Side-chain replacements in a nanobody against a T9SS type A sorting domain-containing protein

The target is a T9SS type A sorting domain-containing protein from an Ignavibacteriales bacterium.

Target sequence: MFNSSTIIEYALLKEGVVTLNLYDITGRLVKQLVNEQKPMGRHKTTIESGNLASGVYIYSLRVDDININKKLVILK

Starting nanobody, numbered sequentially along the chain: QVQLVESGGGLVQSGDSLRLSCTASGRSSRFIVMGWYRQAPGKRRELVADITGGGTTNYADSVKGRFTISRDNTKDTVYLQMNSLKPEDTAVYYCNALSLEDLKTYWGKGTQVTVSS

Structure prediction before any mutation:
């Protein structure tokens, strides 16, 4: 199978500190994708699968008290 | 259902220490990450510290060196040791946890920490 990437899009109604973390199913932090202040507007972050083993991951996007958590499945 | 219950808040003087604890109750669950946020009046809720099931910690710059997060997975409890407290640490402190089983983030009701000068 080939390498793929996943694009995560989000929109901020006001500037804020964004964290976007990728975890494996054992709860280990695999990678911190975003940890910085972002302006109001739309944002995109790409998760590159090249160095990730096949399996199920969870990404967690946090801004203030907003939390969005989703599965990411990587097949190789 | 999972409920997070905080304890350990209170009124202290500048330079004092406090230890917060937060215990998950209800359905037994594995938590990917547990942590603490705080919110002062008129301000946004901000991350203070969190810790993964594997023990990886993360701290806000404003608390590094003064606060220590730890976790007891056998009790589903996360702790925040707060040393060298300053008036700017005054806030409601909220426990937060991300459940592996349902991918939901749970919040506690908060505990007030007030630091007088």
């Amino acid at each position: 199978m080939f390498n793929s990437s996943t694009i995560i899009e989000y929109a901020l109604l006001k500037e804020g500190v964004v964290t976007l973390n990728l975890y494996d199913i054992t709860g280990r932090l695999v990678k911190q994708l975003v940890n910085e202040q972002k302006p109001m507007g739309r944002h995109k972050t790409t998760i590159e699968s090249g160095n990730l083993a096949s399996g199920v991951y969870i990404y967690s996007l946090r801004v203030d008290d907003i939390n969005i958590n989703k599965k990411l499945v990587i097949l190789k | 259902q999972v409920q997070l219950v905080e304890s350990g808040g209170g009124l202290v003087q500048s330079g004092d220490s406090l230890r917060l604890s937060c215990t998950a109750s209800g359905r037994s669950s594995r938590f990917i990450v547990m942590g603490w946020y705080r919110q002062a009046p008129g301000k946004r809720r901000e991350l203070v510290a969190d810790i993964t099931g594997g023990g990886t910690t993360n701290y806000a710059d404003s608390v590094k060196g003064r606060f220590t997060i730890s976790r007891d997975n056998t009790k589903d409890t996360v702790y925040l040791q707060m040393n060298s407290l300053k008036p700017e640490d005054t806030a409601v402190y909220y426990c937060n946890a991300l459940s592996l089983e349902d991918l939901k983030t749970y919040w506690g009701k908060g505990t007030q920490v007030t630091v007088s000068s």

The structures here are computed models, so every effect on binding is a prediction and none is a measurement.

1. The first variant changes the nanobody from G to A at position 54 in CDR2 and from L to W at position 98 in CDR3. G54 has no stable contact, while L98 rests against target N69. Predicted affinity rises, and this variant becomes the template for further replacements. W98 spreads across target Y23, I58, S60 and N69 and hydrogen-bonds to N67, whereas A54 only grazes target G27 and R28. The broad indole ring probably suits this strand surface, although the pair leaves the credit undivided.

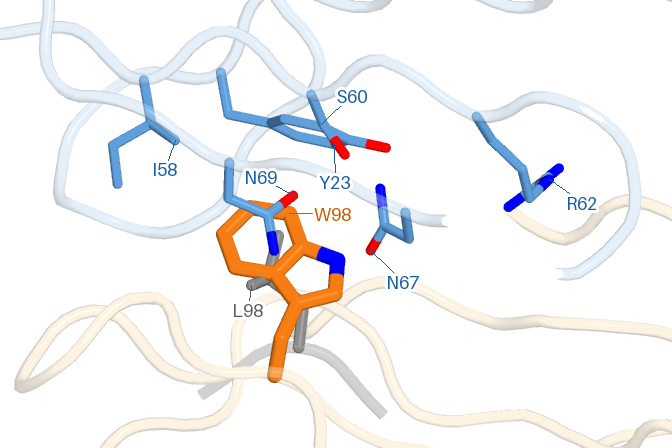
L to W at position 98 beside target Y23, I58, N67 and N69, with the old side chain gray, the new one orange and target residues blue. These views use one predicted model apiece and draw its polar contacts as dashes; only those that persist from model to model count as bonds in the text.

2. Two CDR2 replacements follow, G to A at position 53 and T to G at position 56. G53 lightly brushes target G27, and T56 has no lasting partner. The modelled interface improves, and both are carried forward. A53 skims target T26 and G27, and G56 stays out of contact, but nanobody T52 gains a hydrogen bond to the target G27 backbone. The benefit may come indirectly, through the shape of CDR2.

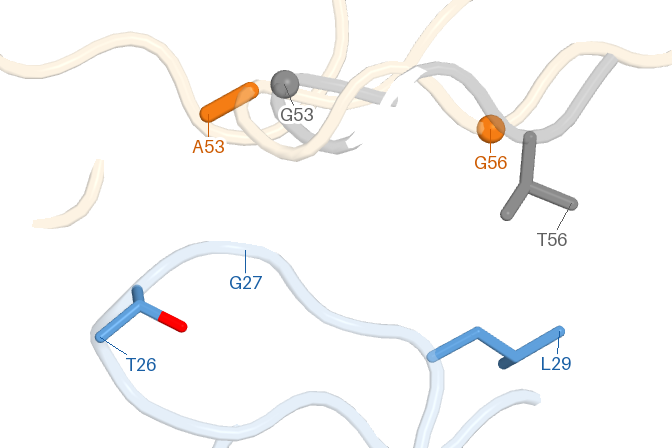
G to A at position 53 and T to G at position 56, near target T26, G27 and L29.

3. Next comes A to G at position 54, where the template's methyl group now lies against target R28. Predicted affinity falls sharply, so the alanine stays. G54 hardly reaches target G27, nanobody T52 loses its hydrogen bond to that residue, and nanobody L100 leaves target I25. A more flexible CDR2 may sit less well against the target loop, at least with these neighbouring residues.

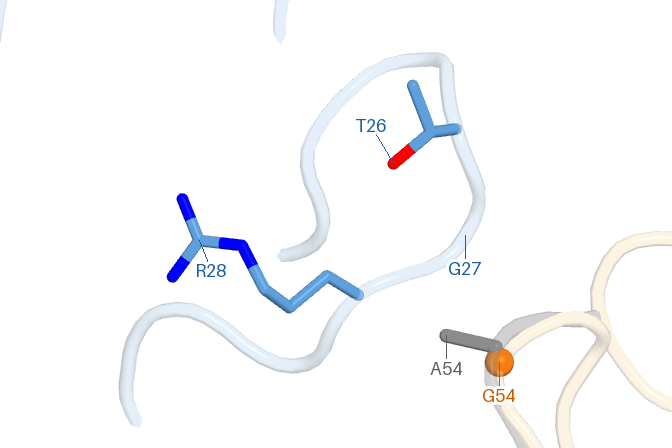
A to G at position 54, with target T26, G27 and R28.

4. This variant pairs I to L at position 32 in CDR1 with L to T at position 100 in CDR3. I32 touches target Y23 and G27, and L100 covers target I25 and I58. The pair is far inferior by the score and is dropped. L32 keeps its partners and adds I58, but T100 reaches only I58, and nanobody A54 parts from target R28. A short, polar threonine plausibly covers the hydrophobic patch poorly, though either replacement could be responsible.

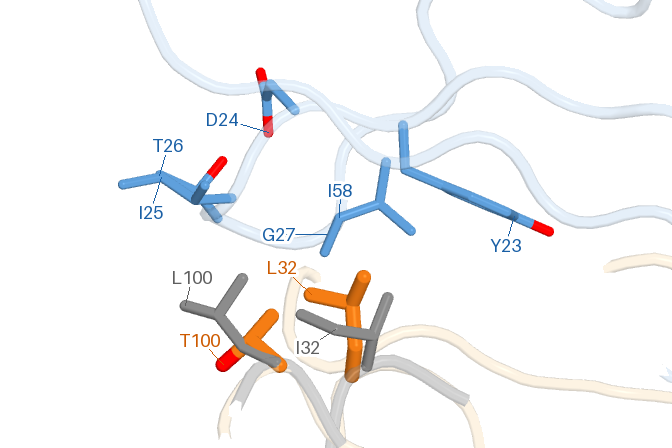
I to L at position 32 and L to T at position 100, near target Y23, I25, G27 and I58.

5. The replacement here is A to P at position 53, a residue with only marginal contact to target T26 and G27. The modelled interface deteriorates markedly, and the template is kept. P53 presses against G27, yet the nanobody loses the T52 hydrogen bond to target G27, the A54 contact with target R28 and the W98 hydrogen bond to target N67. Proline's restricted backbone may bend CDR2 out of register.

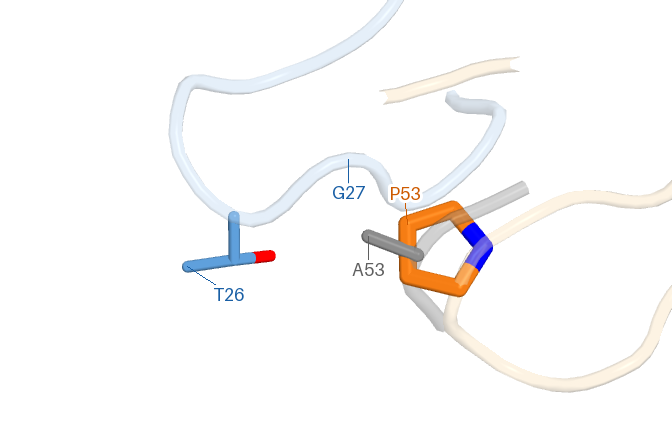
A to P at position 53, beside target T26 and G27.

6. In CDR3, the variant takes L to R at position 100 and L to I at position 103. L100 lies on target I25 and I58, while L103 meets target I58, N69 and K70 and forms a backbone hydrogen bond to N69. Together the replacements are expected to reduce affinity greatly, and neither is kept. The model finds no reliable binding arrangement, so contacts cannot explain the result. A charge on the hydrophobic patch and branching next to the backbone at 103 are both possible causes.

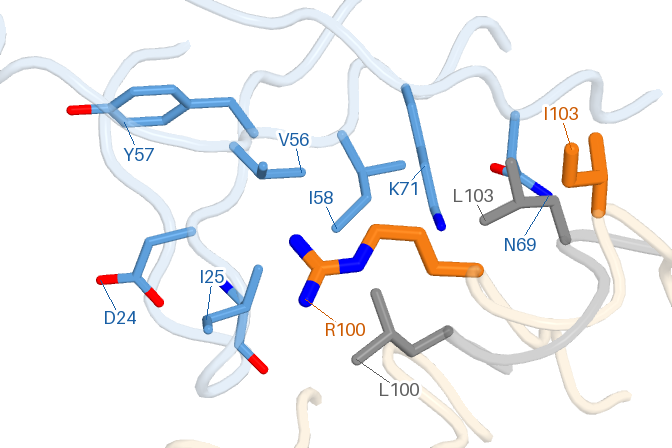
L to R at position 100 and L to I at position 103, with the variant overlaid on the template's pose near target I25, I58, N69 and K71.

7. Now the nanobody receives T to L at position 52 and L to E at position 103. T52 hydrogen-bonds to the target G27 backbone, and L103 lies along target I58, N69 and K70. Predicted affinity falls steeply, leaving the template in place. The nanobody shifts, with L52 against target Y23 and G27 and E103 in a salt bridge with target K71. Nanobody I32 and V33 both lose target Y23. The new charge pair apparently cannot make up for the original fit.

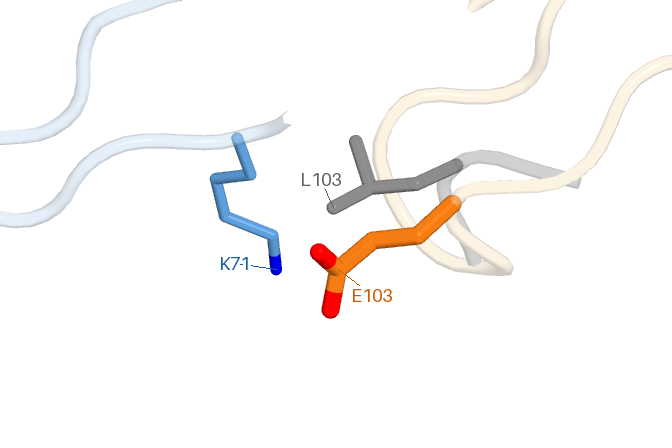
L to E at position 103 beside target K71, with the previous nanobody superimposed on the new pose.

8. A single CDR3 replacement, S to A at position 99, alters a residue with no persistent target contact. The variant is superior by the score and becomes the template. A99 has no steady partner either, so contacts do not explain the gain. Alanine might favor a useful loop shape between nanobody W98 and L100.

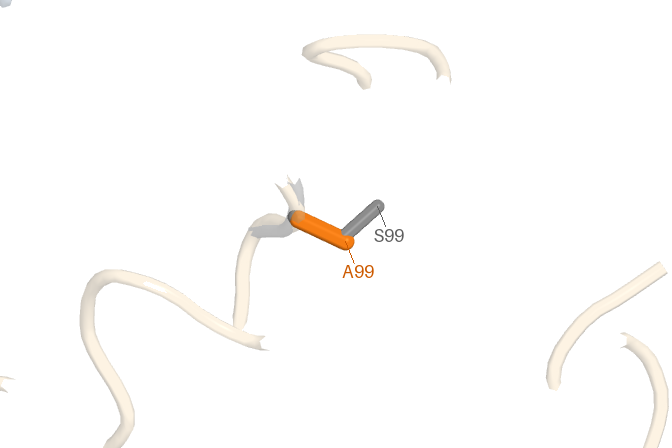
S to A at position 99, with no target residue near enough to be shown.

9. This variant combines T to A at position 52 with W to L at position 98. In the current template, T52 touches target Y23 and bonds to the G27 backbone, while W98 spans target Y23, I58 and N69 and hydrogen-bonds to N67 and N69. The modelled interface deteriorates severely, and both replacements are discarded. A52 retains only Y23, and L98 only its contact with N69. Nanobody R45 also loses its salt bridge to target D65, although nanobody R44 gains one to target E15. Shrinking both side chains probably sacrifices too much of the interface.

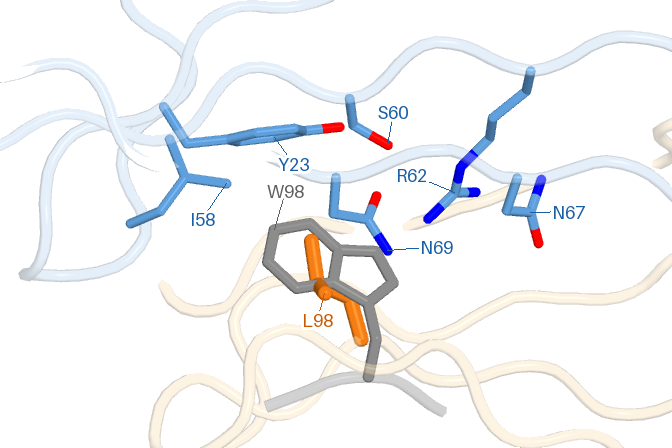
W to L at position 98, among target Y23, I58, N67 and N69.

10. W to L at position 98 is now made alone, removing the ring that meets target Y23, I58, N67 and N69. Predicted affinity falls, so the template keeps tryptophan. L98 touches just N69 and forms neither hydrogen bond. This isolates the value of W98, which likely comes from combining a wide nonpolar face with hydrogen bonding to the target's asparagines.

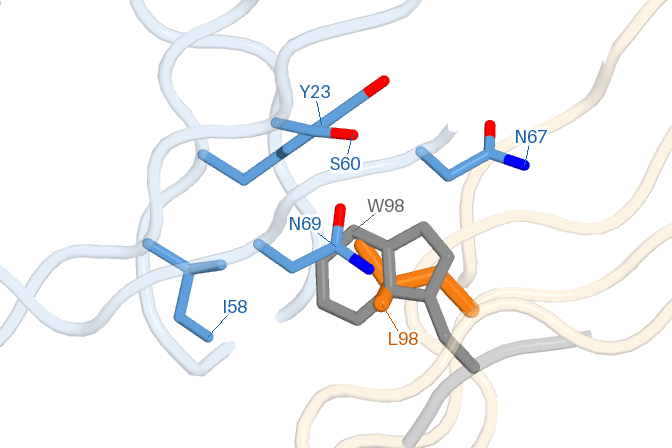
W to L at position 98 alone, with target Y23, I58, S60, N67 and N69.

11. The next replacements are A to N at position 54 and L to S at position 103. A54 sits against target R28, and L103 against target I58, N69 and K70. The variant is expected to reduce affinity substantially and is set aside. Its placement on the target is too uncertain for contacts to be read. Serine offers little of leucine's nonpolar surface, but the asparagine may also contribute.

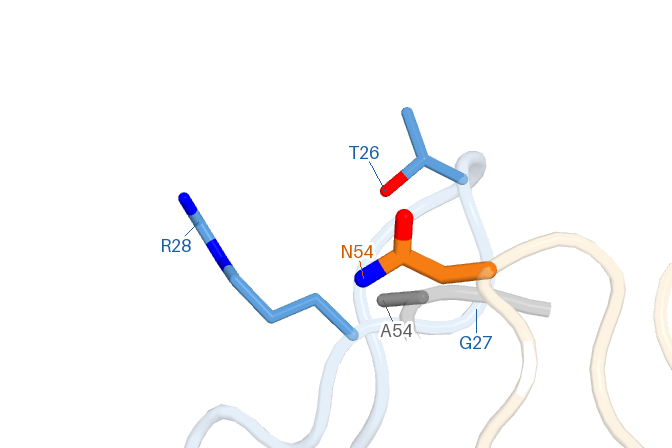
A to N at position 54, near target T26, G27 and R28.

12. Here CDR3 carries L to P at position 100 and L to F at position 103, replacing the two leucines that share target I58. The result is much inferior by the score, and the template stands. No dependable complex emerges. Both new residues are nonpolar, which suggests that side-chain shape or backbone geometry matters here as well as hydrophobicity.

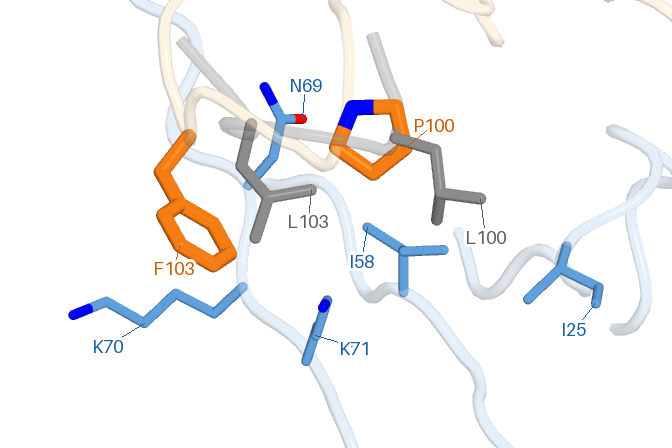
L to P at position 100 and L to F at position 103, with the variant placed on the template's pose near target I25, I58, N69 and K71.

13. The variant has T to S at position 52 and L to F at position 100. T52 contacts target Y23 and the G27 backbone, and L100 contacts target I25 and I58. Predicted affinity is essentially unchanged, and the template is retained. S52 preserves the hydrogen bond but gives up Y23, while F100 keeps both isoleucines and extends to target V56 and K71. Position 100 seems to have room for a larger hydrophobic group, though a gain there could mask a loss at 52.

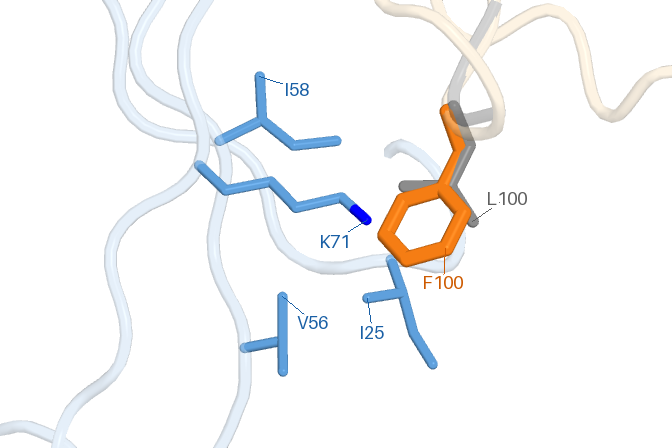
L to F at position 100, with target I25, V56, I58 and K71.

14. L to P at position 103 changes only the residue that lines target I58, N69 and K70 and bonds to N69 through its backbone. Predicted affinity falls a long way, and leucine stays. The model cannot place this nanobody with confidence. Proline lacks a backbone NH and restricts the chain, so it may prevent CDR3 from lying along the target strand.

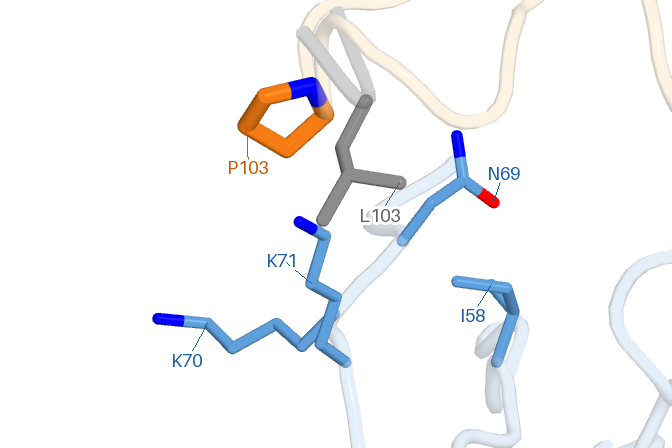
L to P at position 103, near target I58, N69, K70 and K71.

15. Two CDR2 positions change, A to D at position 54 and G to I at position 56. A54 touches target R28, whereas G56 has no regular contact. The modelled interface deteriorates, and the pair is not adopted. D54 rests against R28 without forming a salt bridge, and I56 just brushes target L29. The hydrogen bonds from nanobody T52 to target G27 and from nanobody W98 to target N69 disappear. The added bulk or charge may displace the loop.

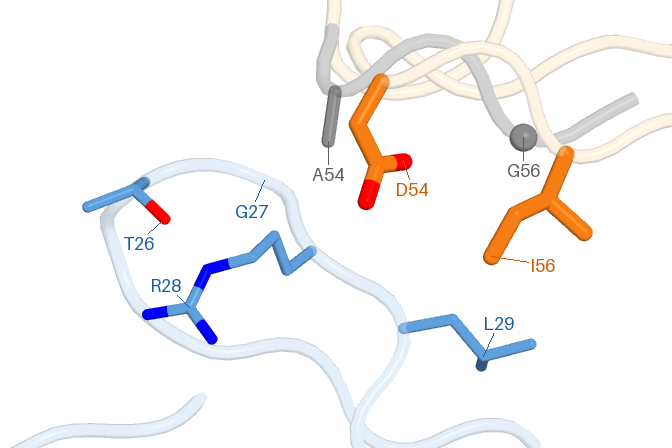
A to D at position 54 and G to I at position 56, beside target G27, R28 and L29.

16. This variant joins T to A at position 52 with A to G at position 54. T52 meets target Y23 and the G27 backbone, and A54 meets target R28. The modelled interface is about as good as before, and the template does not change. A52 holds on to Y23 and loses the hydrogen bond, but G54 makes its own backbone-to-backbone bond with G27. That substitute may explain why glycine is tolerated here despite its large cost in variant 3.

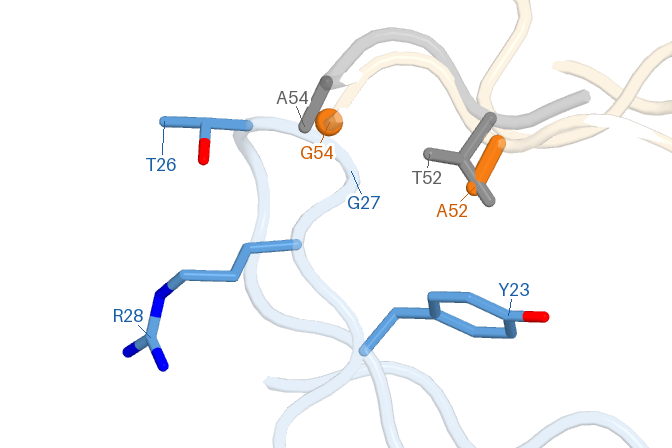
T to A at position 52 and A to G at position 54, with target Y23, G27 and R28.

17. The nanobody takes A to D at position 54, which touches target R28, and W to L at position 98, which meets target Y23, I58, N67 and N69. The combination is expected to reduce affinity heavily and is rejected. D54 still lies against R28, L98 keeps only N69, and nanobody T52 again loses its bond to target G27. The decline exceeds that for leucine alone in variant 10, suggesting that aspartate adds a cost despite the nearby arginine.

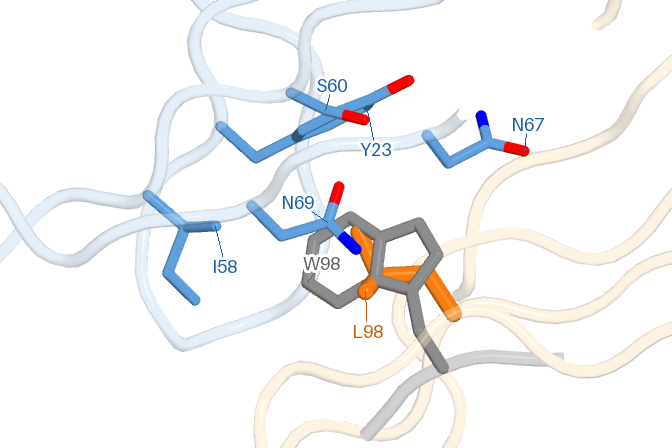
W to L at position 98, facing target Y23, I58, N67 and N69.

The best design overall is variant 8, which carries A53, A54, G56, W98 and A99. It is far superior to the starting nanobody by the score, and its interface is modelled with confidence.

Final nanobody: QVQLVESGGGLVQSGDSLRLSCTASGRSSRFIVMGWYRQAPGKRRELVADITAAGGTNYADSVKGRFTISRDNTKDTVYLQMNSLKPEDTAVYYCNAWALEDLKTYWGKGTQVTVSS

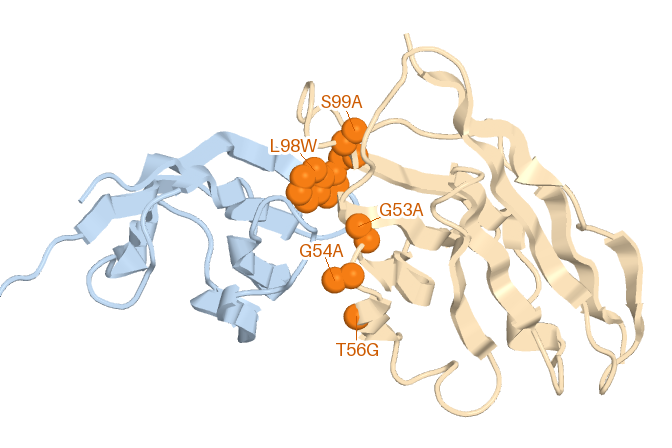
The final complex, with the target pale blue, the nanobody pale orange and side chains that differ from the start as orange spheres.

The predictions favor a nanobody whose CDR3 covers the target's strands with large, well-fitted side chains. Tryptophan at 98 spans target Y23 and I58 while bonding to N67 and N69. Position 100 suits leucine, or possibly phenylalanine, over target I25 and I58. Leucine at 103 is best preserved with its backbone bond to target N69, since every variant replacing it scores far lower, although only proline is tested alone.

Against the target loop from T26 to R28, the models prefer a compact CDR2 with small residues at 53, 54 and 56. A hydrogen bond to the target G27 backbone appears useful, whether from a hydroxyl at 52 or from the backbone at 54. Alanine is favored over serine at nanobody position 99, despite making no steady contact.

The final model also places nanobody I32 and V33 against target Y23, and nanobody Y37 and W107 against target D65. Salt bridges join nanobody R44, R45 and D50 to target D64, D65 and R62, respectively, though no variant tests them directly. The predictions argue against proline at 53 or 103 and against shrinking W98 to leucine. Less directly, they discourage polar residues at 100 and acids at 54 or 103, even beside a positive charge on the target.